# A minibinder on the strand and helix of a bacterial protein phosphatase

The surface covered on this bacterial protein phosphatase consisted of an exposed β-strand and the helix beside it. Leucines and alanines lay between them, with charged residues around the rim. A 64-residue minibinder met this surface with its first strand, the following loop and its second helix. All structures and binding effects described here were computed, and none was tested by experiment.

Target sequence: MRHIPPHNLYLGHIGDASNTRLIRETGIAALVDLAANEKPVQVSRDTVYLRFPLTDGGGDSRALLRAAIEATAALIRSGTPTLVFCSAGMSRTPAVAAAALALVTGLPPQECLALVTRDTPADVSPRLWADVLAALAVPPSPPS

Starting binder: RIREGPPFAALAEEDDAQVIRVRPTDDDDVVEVIYAVGDDEYRARVPVSVAVRVLERYLARRAQ

Here is the predicted structure of the unmutated complex.
Amino acid sequence: MRHIPPHNLYLGHIGDASNTRLIRETGIAALVDLAANEKPVQVSRDTVYLRFPLTDGGGDSRALLRAAIEATAALIRSGTPTLVFCSAGMSRTPAVAAAALALVTGLPPQECLALVTRDTPADVSPRLWADVLAALAVPPSPPS
Amino acid sequence: RIREGPPFAALAEEDDAQVIRVRPTDDDDVVEVIYAVGDDEYRARVPVSVAVRVLERYLARRAQ
């Protein structure tokens, strides 16, 4: 899994989320599970586990996508060490994490996407990215 | 088994509450949240903004 400084935000895949030792040693306190095609991971009762099963390649309801993005933004703002993951960590994960960072920072979503994909392979579905941009066009909640 | 539970907003005060998954509804602004309190499962249909506000309150309480 990969840390996105200066935020308490980590991006990864199902293998990272399933690695209980890695989760504990990193200090991950929240999991944002975007994998529609995977079983839920096992977590301790003290870990926040939010599951938003998104379809690889996009096409999910706007409400589900907005919920995933805004919940992730809330976790980042709270300083909770958060792992966002999907199956391979290459499309749904960077898309949702970039969108959440755009809400937190006010930076353009494409700039946030470049930031979270820096020095790593990514293959964000164009349909999913279009869905993200449409979801972000809804008037944002003010920062708390 | 899924049941109607306590008011969704009260989940911010529950130490044993856990979100299991979030599901779409026919309304573009409403999600169904499936959650557990202790050993029981519940569901609520809530606007996205309400779900996020409850999460924010929960996180703020845990940071204390």

Each step made two swaps in the binder and was compared with the running best, initially the starting design.

## The binder's helix and the end of its strand

Step 1 combined D28F and V52N. Binder D28 had formed a backbone hydrogen bond with target A63, and V52 had rested against target E70. The variant was predicted to bind far worse, and the model could not place it reliably. A bulky ring in the loop or a polar amide on the helix face could have been responsible.

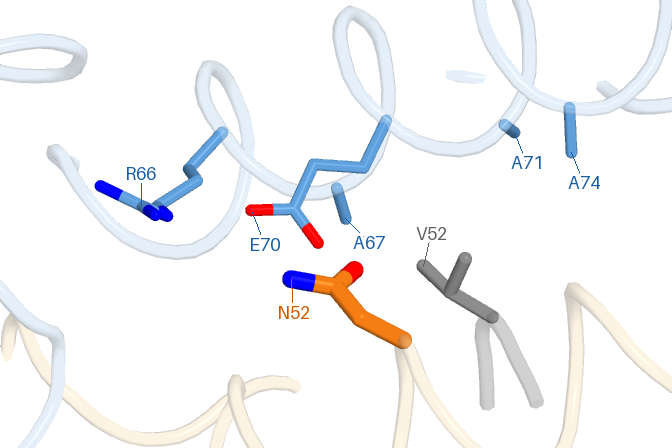
V52N near target R66, A67, E70 and A71, with the old side chain gray, the new one orange and target residues blue. These views use one predicted model apiece and draw its polar contacts as dashes; some don't hold up in repeat predictions, and the text doesn't count them.

In step 2, V30T changed a residue that grazed target A63, while L55G removed a side chain lying against target L50 and A71. The pair ranked far lower, with no dependable binding geometry. Glycine offers no nonpolar surface and favors helices poorly, a plausible cause, although the swaps were not separated.

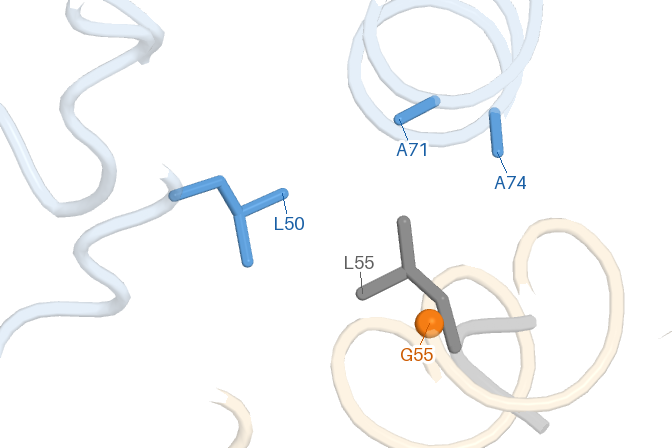
L55G, laid onto the earlier pose, beside target L50, A71 and A74.

Step 3 paired Q18E with P24G. Q18 had brushed target V43 and Y49, and P24 had leaned on target L64. Predicted binding was about the same, and neither swap was kept. E18 had no lasting contact, and G24 only skimmed target S61 and L64, suggesting that both original side chains were dispensable.

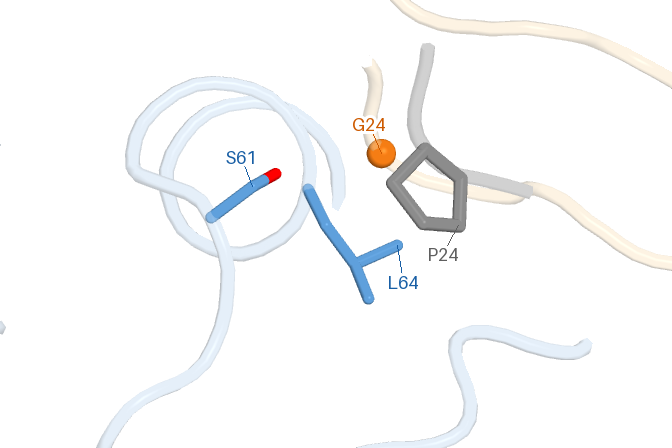
P24G beside target S61 and L64.

Step 4 introduced L55R and L59F into the helix, where L55 had met target L50 and A71, and L59 had met target L75 and S78. The variant was far inferior by the score, and its placement was uncertain. Arginine may have put a charge against nonpolar groups, or phenylalanine may have crowded them.

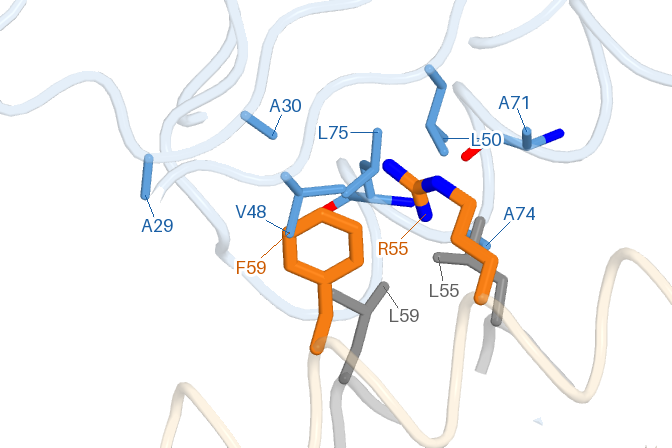
L55R and L59F, laid onto the earlier pose, near target L50, A71, A74 and L75.

In step 5, P24F replaced the proline against target L64, and R62H replaced the binder arginine that hydrogen-bonded to the backbone of target D46. The swaps were predicted to destabilize the complex greatly, and no trustworthy arrangement emerged. Phenylalanine might have lacked room, and histidine lacks arginine's reach.

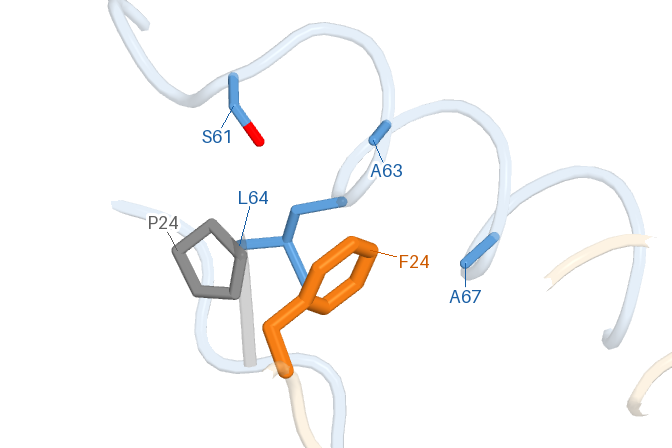
P24F near target S61, A63, L64 and A67.

## The loop and the nonpolar contacts

Step 6 tried D28V, at the backbone link to target A63, with E56I, at a residue touching target A74. Predicted binding was much weaker, and the binder's position was unresolved. Both swaps traded a carboxylate for a β-branched hydrocarbon, but there were no reliable contacts to explain the loss.

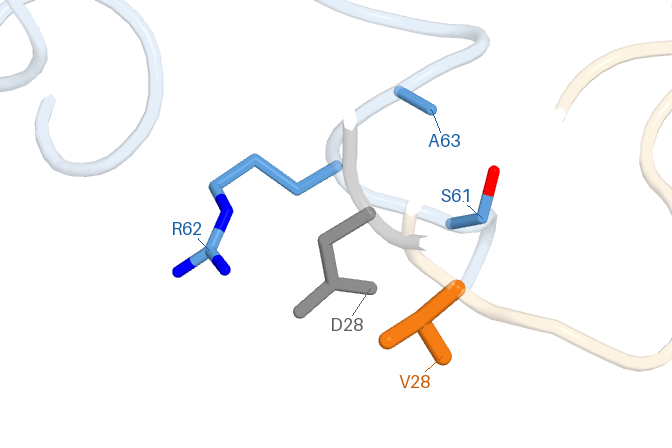
D28V beside target S61, R62 and A63.

Step 7 made V19A and L59K. V19 had lain against target L50, and L59 against target L75 and S78. This design ranked far lower and could not be placed with confidence. Alanine would cover less of the target leucine, while lysine would bring a charge to a largely nonpolar patch; either might have been costly.

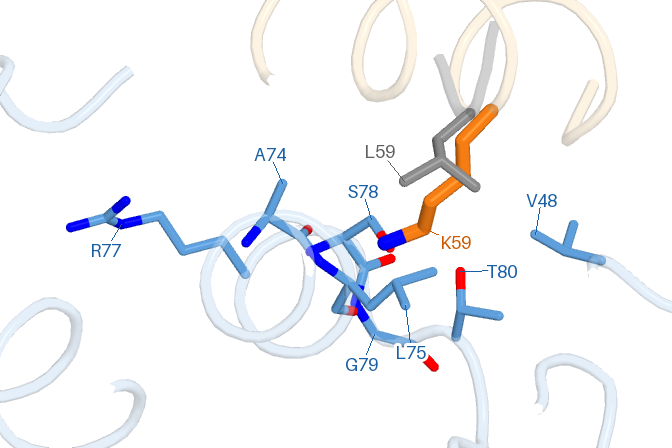
L59K, laid onto the earlier pose, near target V48, A74, L75 and S78.

Step 8 joined V48I to R62F. Binder V48 had nestled among target A63, R66 and A67, and binder R62 had reached the backbone of target D46. The variant was predicted to bind far worse, with no credible docking. Even one added carbon may have crowded the target helix, but phenylalanine also lacked arginine's hydrogen-bond donors.

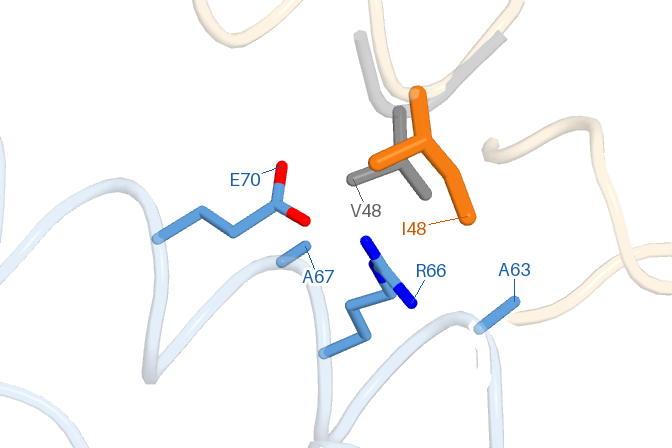
V48I against target A63, R66, A67 and E70.

Step 9 combined V22E with D28W. V22 had paired its backbone with target R51 while its side chain met target F52 and L64; D28 had bonded to the backbone of target A63. The result was far inferior by the score and had no reliable pose. A carboxylate between nonpolar residues is expensive to desolvate, though the large tryptophan could also have interfered.

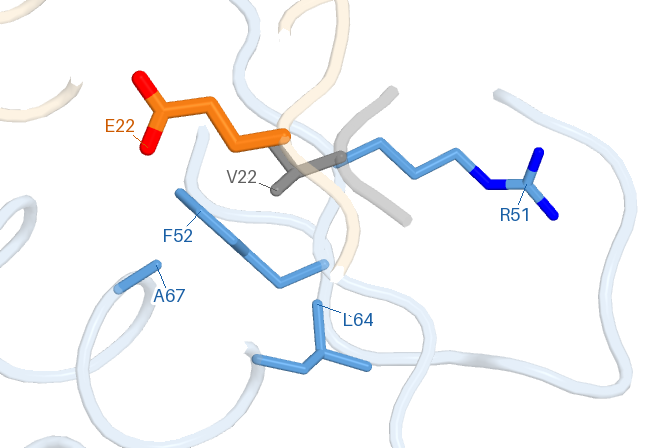
V22E, laid onto the earlier pose, near target R51, F52, L64 and A67.

## The helix end and the rim

In step 10, D16K changed a loop residue without lasting target contact, and L59M changed the leucine against target L75 and S78. The design ranked lower. K16 also stayed clear of the target, while M59 touched target V48, L50, A71 and L75. Binder L55 lost its contacts with target L50 and A71, and binder R62 moved its hydrogen bond from target D46 to R45. Methionine's new contacts may have come at its neighbor's expense.

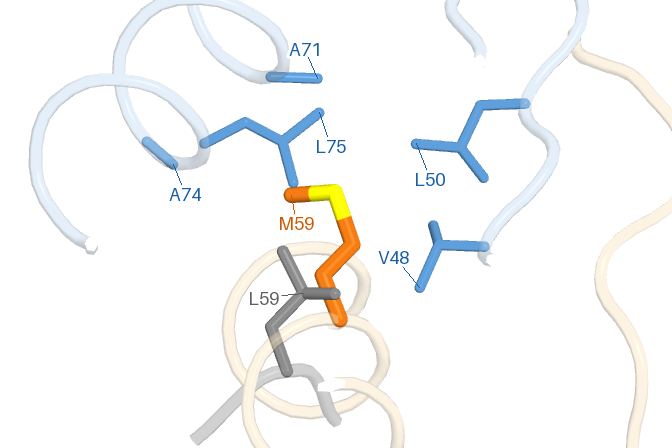
L59M near target V48, L50, A71 and L75, with the old binder laid onto the new pose.

Step 11 placed Q18K at the light contact with target V43 and Y49, and L59Q opposite target L75 and S78. Predicted binding was far weaker, and the modeled placement was unreliable. Every variant replacing L59 had lost ground, consistent with a preference for leucine's shape and nonpolar character, although each carried a second swap.

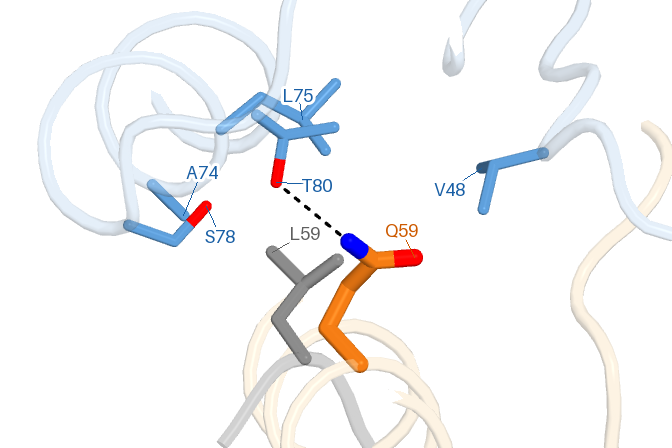
L59Q near target V48, A74, L75 and S78.

Step 12 brought together I20D and D29L. I20 had grazed target R51, and D29 had formed a salt bridge with target R66. The variant was predicted to bind worse. D20 made a backbone hydrogen bond with target R51, which binder R21 no longer approached, and binder R62 gained contact with target V48. L29, however, only brushed target A63 and S141. The lost salt bridge, or aspartate's poor fit to a strand, may have outweighed the gains.

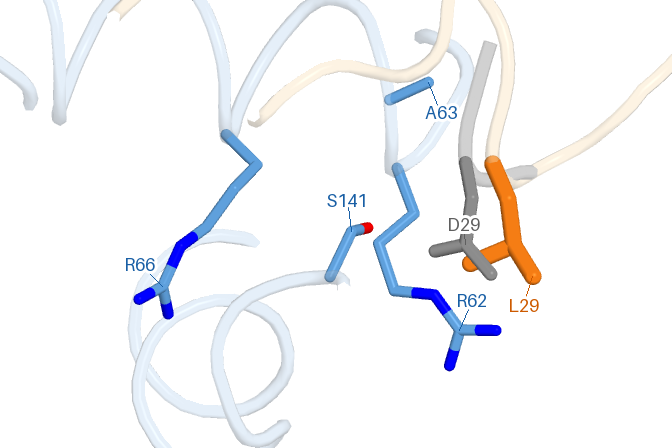
D29L near target R62, A63, R66 and S141.

## The strand beside target R51

Step 13 combined R21E with P24G. R21 had held its positive charge near target R51, and P24 had rested on target L64. The pair was predicted to stabilize the complex and became the running best. E21 formed a salt bridge with target R51 and lay against it and target P53. G24 made only faint contacts, and binder D28 gained a hydrogen bond to target R66. Turning repulsion into attraction was the likelier explanation, since P24G had appeared in an earlier neutral pair, but R21E was never tested alone.

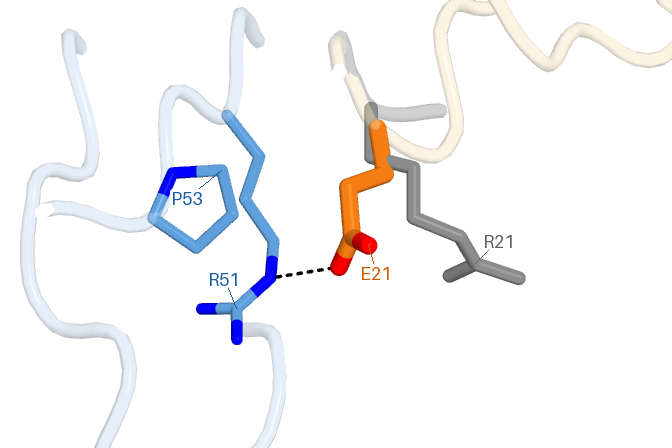
R21E beside target R51 and P53.

Step 14 tried D16S, at a residue with no steady contact, and I20V, at one skimming target Y49 and R51. The design ranked about level, and neither swap was retained. S16 stayed clear and V20 kept the same light contacts, probably because valine preserved isoleucine's strand-favoring branched shape.

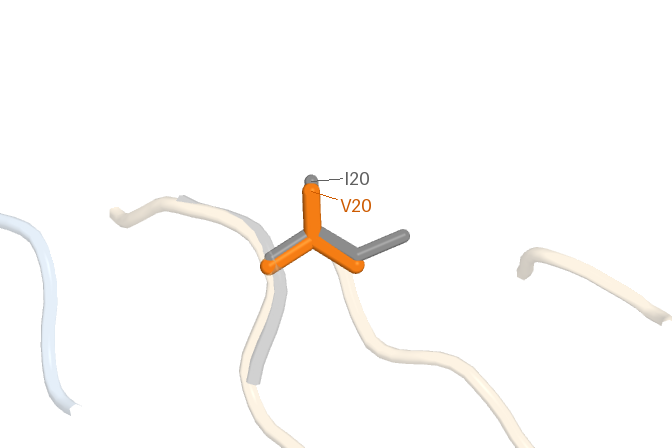
I20V, with no target residue close enough to be drawn.

In step 15, E21P replaced the glutamate touching target R51 and P53, and V52A shortened the valine against target E70. Predicted binding was much weaker. P21 kept contact with target P53 but lost the salt bridge, and A52 hardly reached target E70. Both losses could have mattered, as could proline's tendency to distort strands.

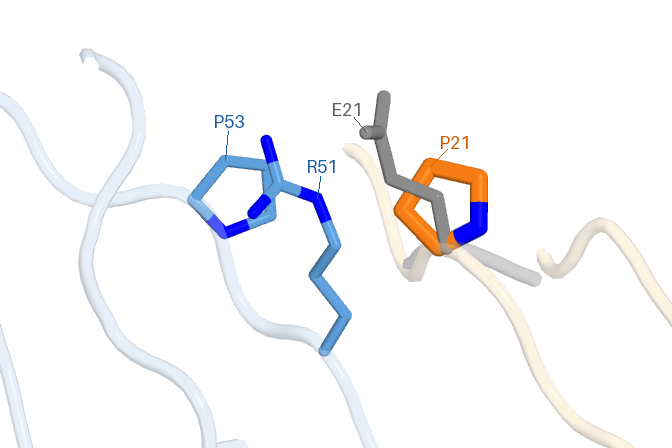
E21P beside target R51 and P53.

## Around the target helix and strand edge

Step 16 paired I20V, at the light contact with target Y49 and R51, with E56R, at the residue against target A74. The variant was superior by the score, and both swaps entered the running best. V20 still brushed target R51, while R56 formed a salt bridge with target E70 despite lying near the positive target R77.

Contacts shifted elsewhere too. Binder L59 gained target L50 and A71, L55 lost target L50, and D28 moved its hydrogen bond from target R66 to the backbone of target R62. Binder D29 lost its salt bridge with target R66, so that pairing appeared dispensable here. The earlier neutral pair containing I20V suggested that the new salt bridge mattered more, without isolating it.

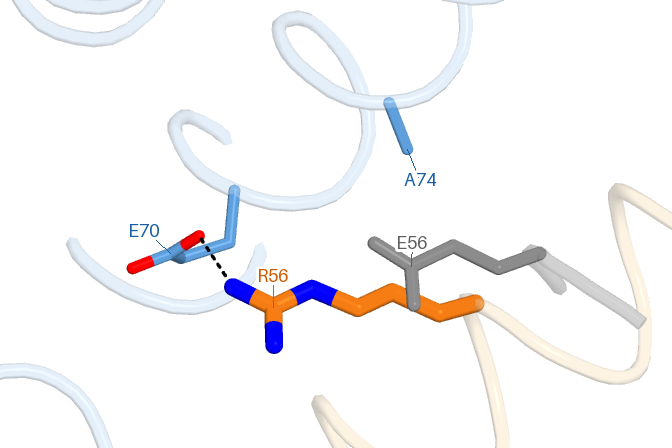
E56R near target E70 and A74.

Step 17 made V52Q and R53Q. V52 had rested against target E70, and R53 had just reached target S144. The design was predicted to bind far worse. Q52 still touched target E70 and Q53 had no persistent contact, but the salt bridge from binder R56 to target E70 disappeared. The longer glutamine at position 52 may have disturbed that pairing, though R53Q could have contributed.

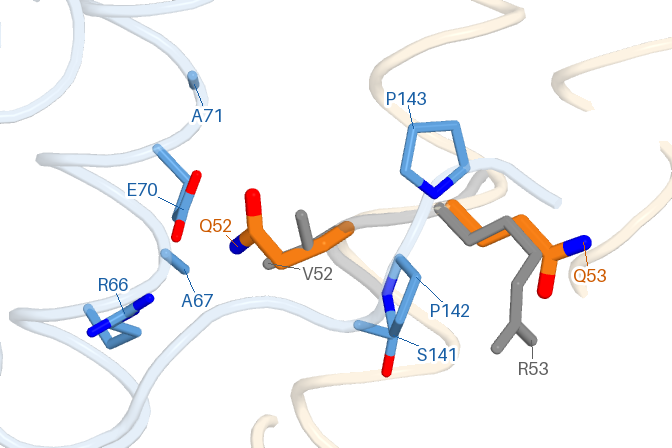
V52Q and R53Q near target R66, E70, A71 and S141.

Step 18 combined D28P with E41R. D28 had touched target R62 and hydrogen-bonded to the backbones of target R62 and A63; E41 had no regular contact. Predicted binding was essentially unchanged, and the running best stood. P28 kept the contact with target R62 and the backbone bond to A63, while R41 stayed clear. The bond to target R62 disappeared, as did that from binder R62 to target T47. The loop's backbone geometry may have mattered more than its charge.

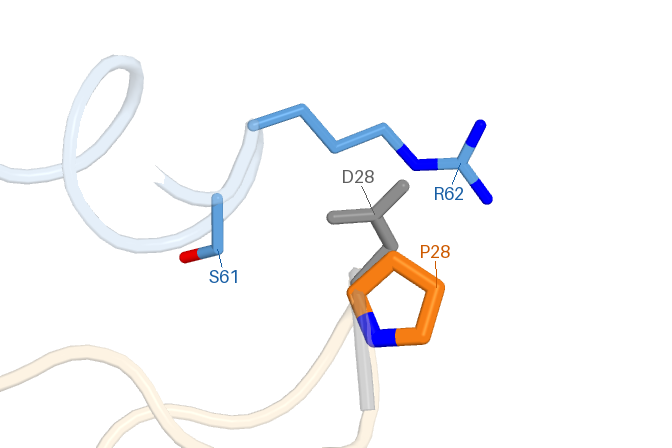
D28P beside target S61 and R62.

Step 19 introduced V20T and Y58H, at residues lightly touching target R51 and L50, respectively. The variant ranked lower and was not kept. T20 gained a backbone hydrogen bond with target R51, but H58 had no lasting contact, and binder R62 lost its bond to target T47. As with I20D, the extra strand bond brought no net gain, and the contacts did not single out a cause.

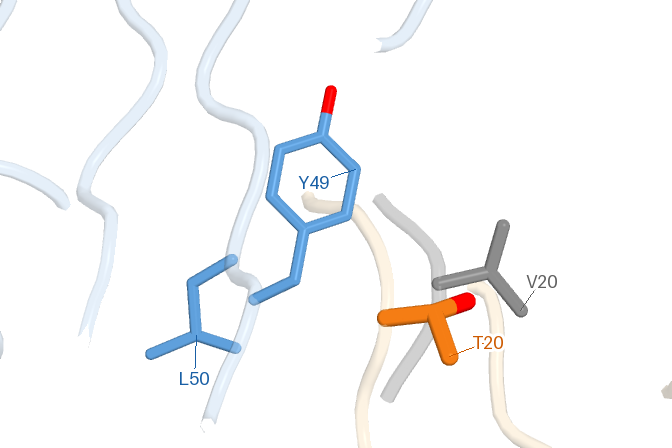
V20T near target Y49 and L50.

## The assembled interface

The best design overall came from step 16 and carried I20V, R21E, P24G and E56R. It was predicted to bind far better than the start, with a confidently modeled interface.

Final binder: RIREGPPFAALAEEDDAQVVEVRGTDDDDVVEVIYAVGDDEYRARVPVSVAVRVLRRYLARRAQ

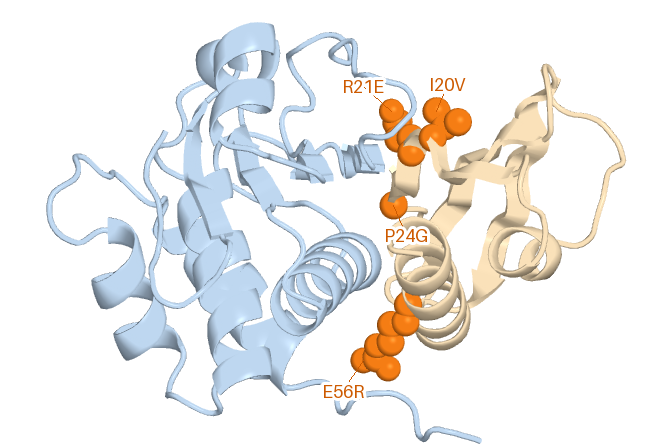
The final complex, with the target pale blue, the binder pale orange and the side chains that differ from the start as orange spheres.

The predictions favored a closely fitted nonpolar center. On the binder strand, V19 covered target L50, and V22 met target F52 and L64 while pairing its backbone with target R51. Small valines at binder positions 31, 48 and 52 lay along the target helix, and leucines at 55 and 59 covered target F52, L50, A71 and L75. At the rim, the predictions favored complementary charges: glutamate at binder position 21 for target R51, and arginine at 56 for target E70. Binder R62 supplied long-reaching hydrogen-bond donors to the backbone of target R45 and T47, while position 28 held the backbone of target A63 with either aspartate or proline.

Since all swaps came in pairs, these preferences remained inferences. The predictions argued against charged or polar groups in the nonpolar center, against shrinking or enlarging its side chains, and against aromatic rings at binder positions 24, 28 and 62. They also disfavored a positive charge facing target R51, and any change that cost the salt bridges to target R51 or E70.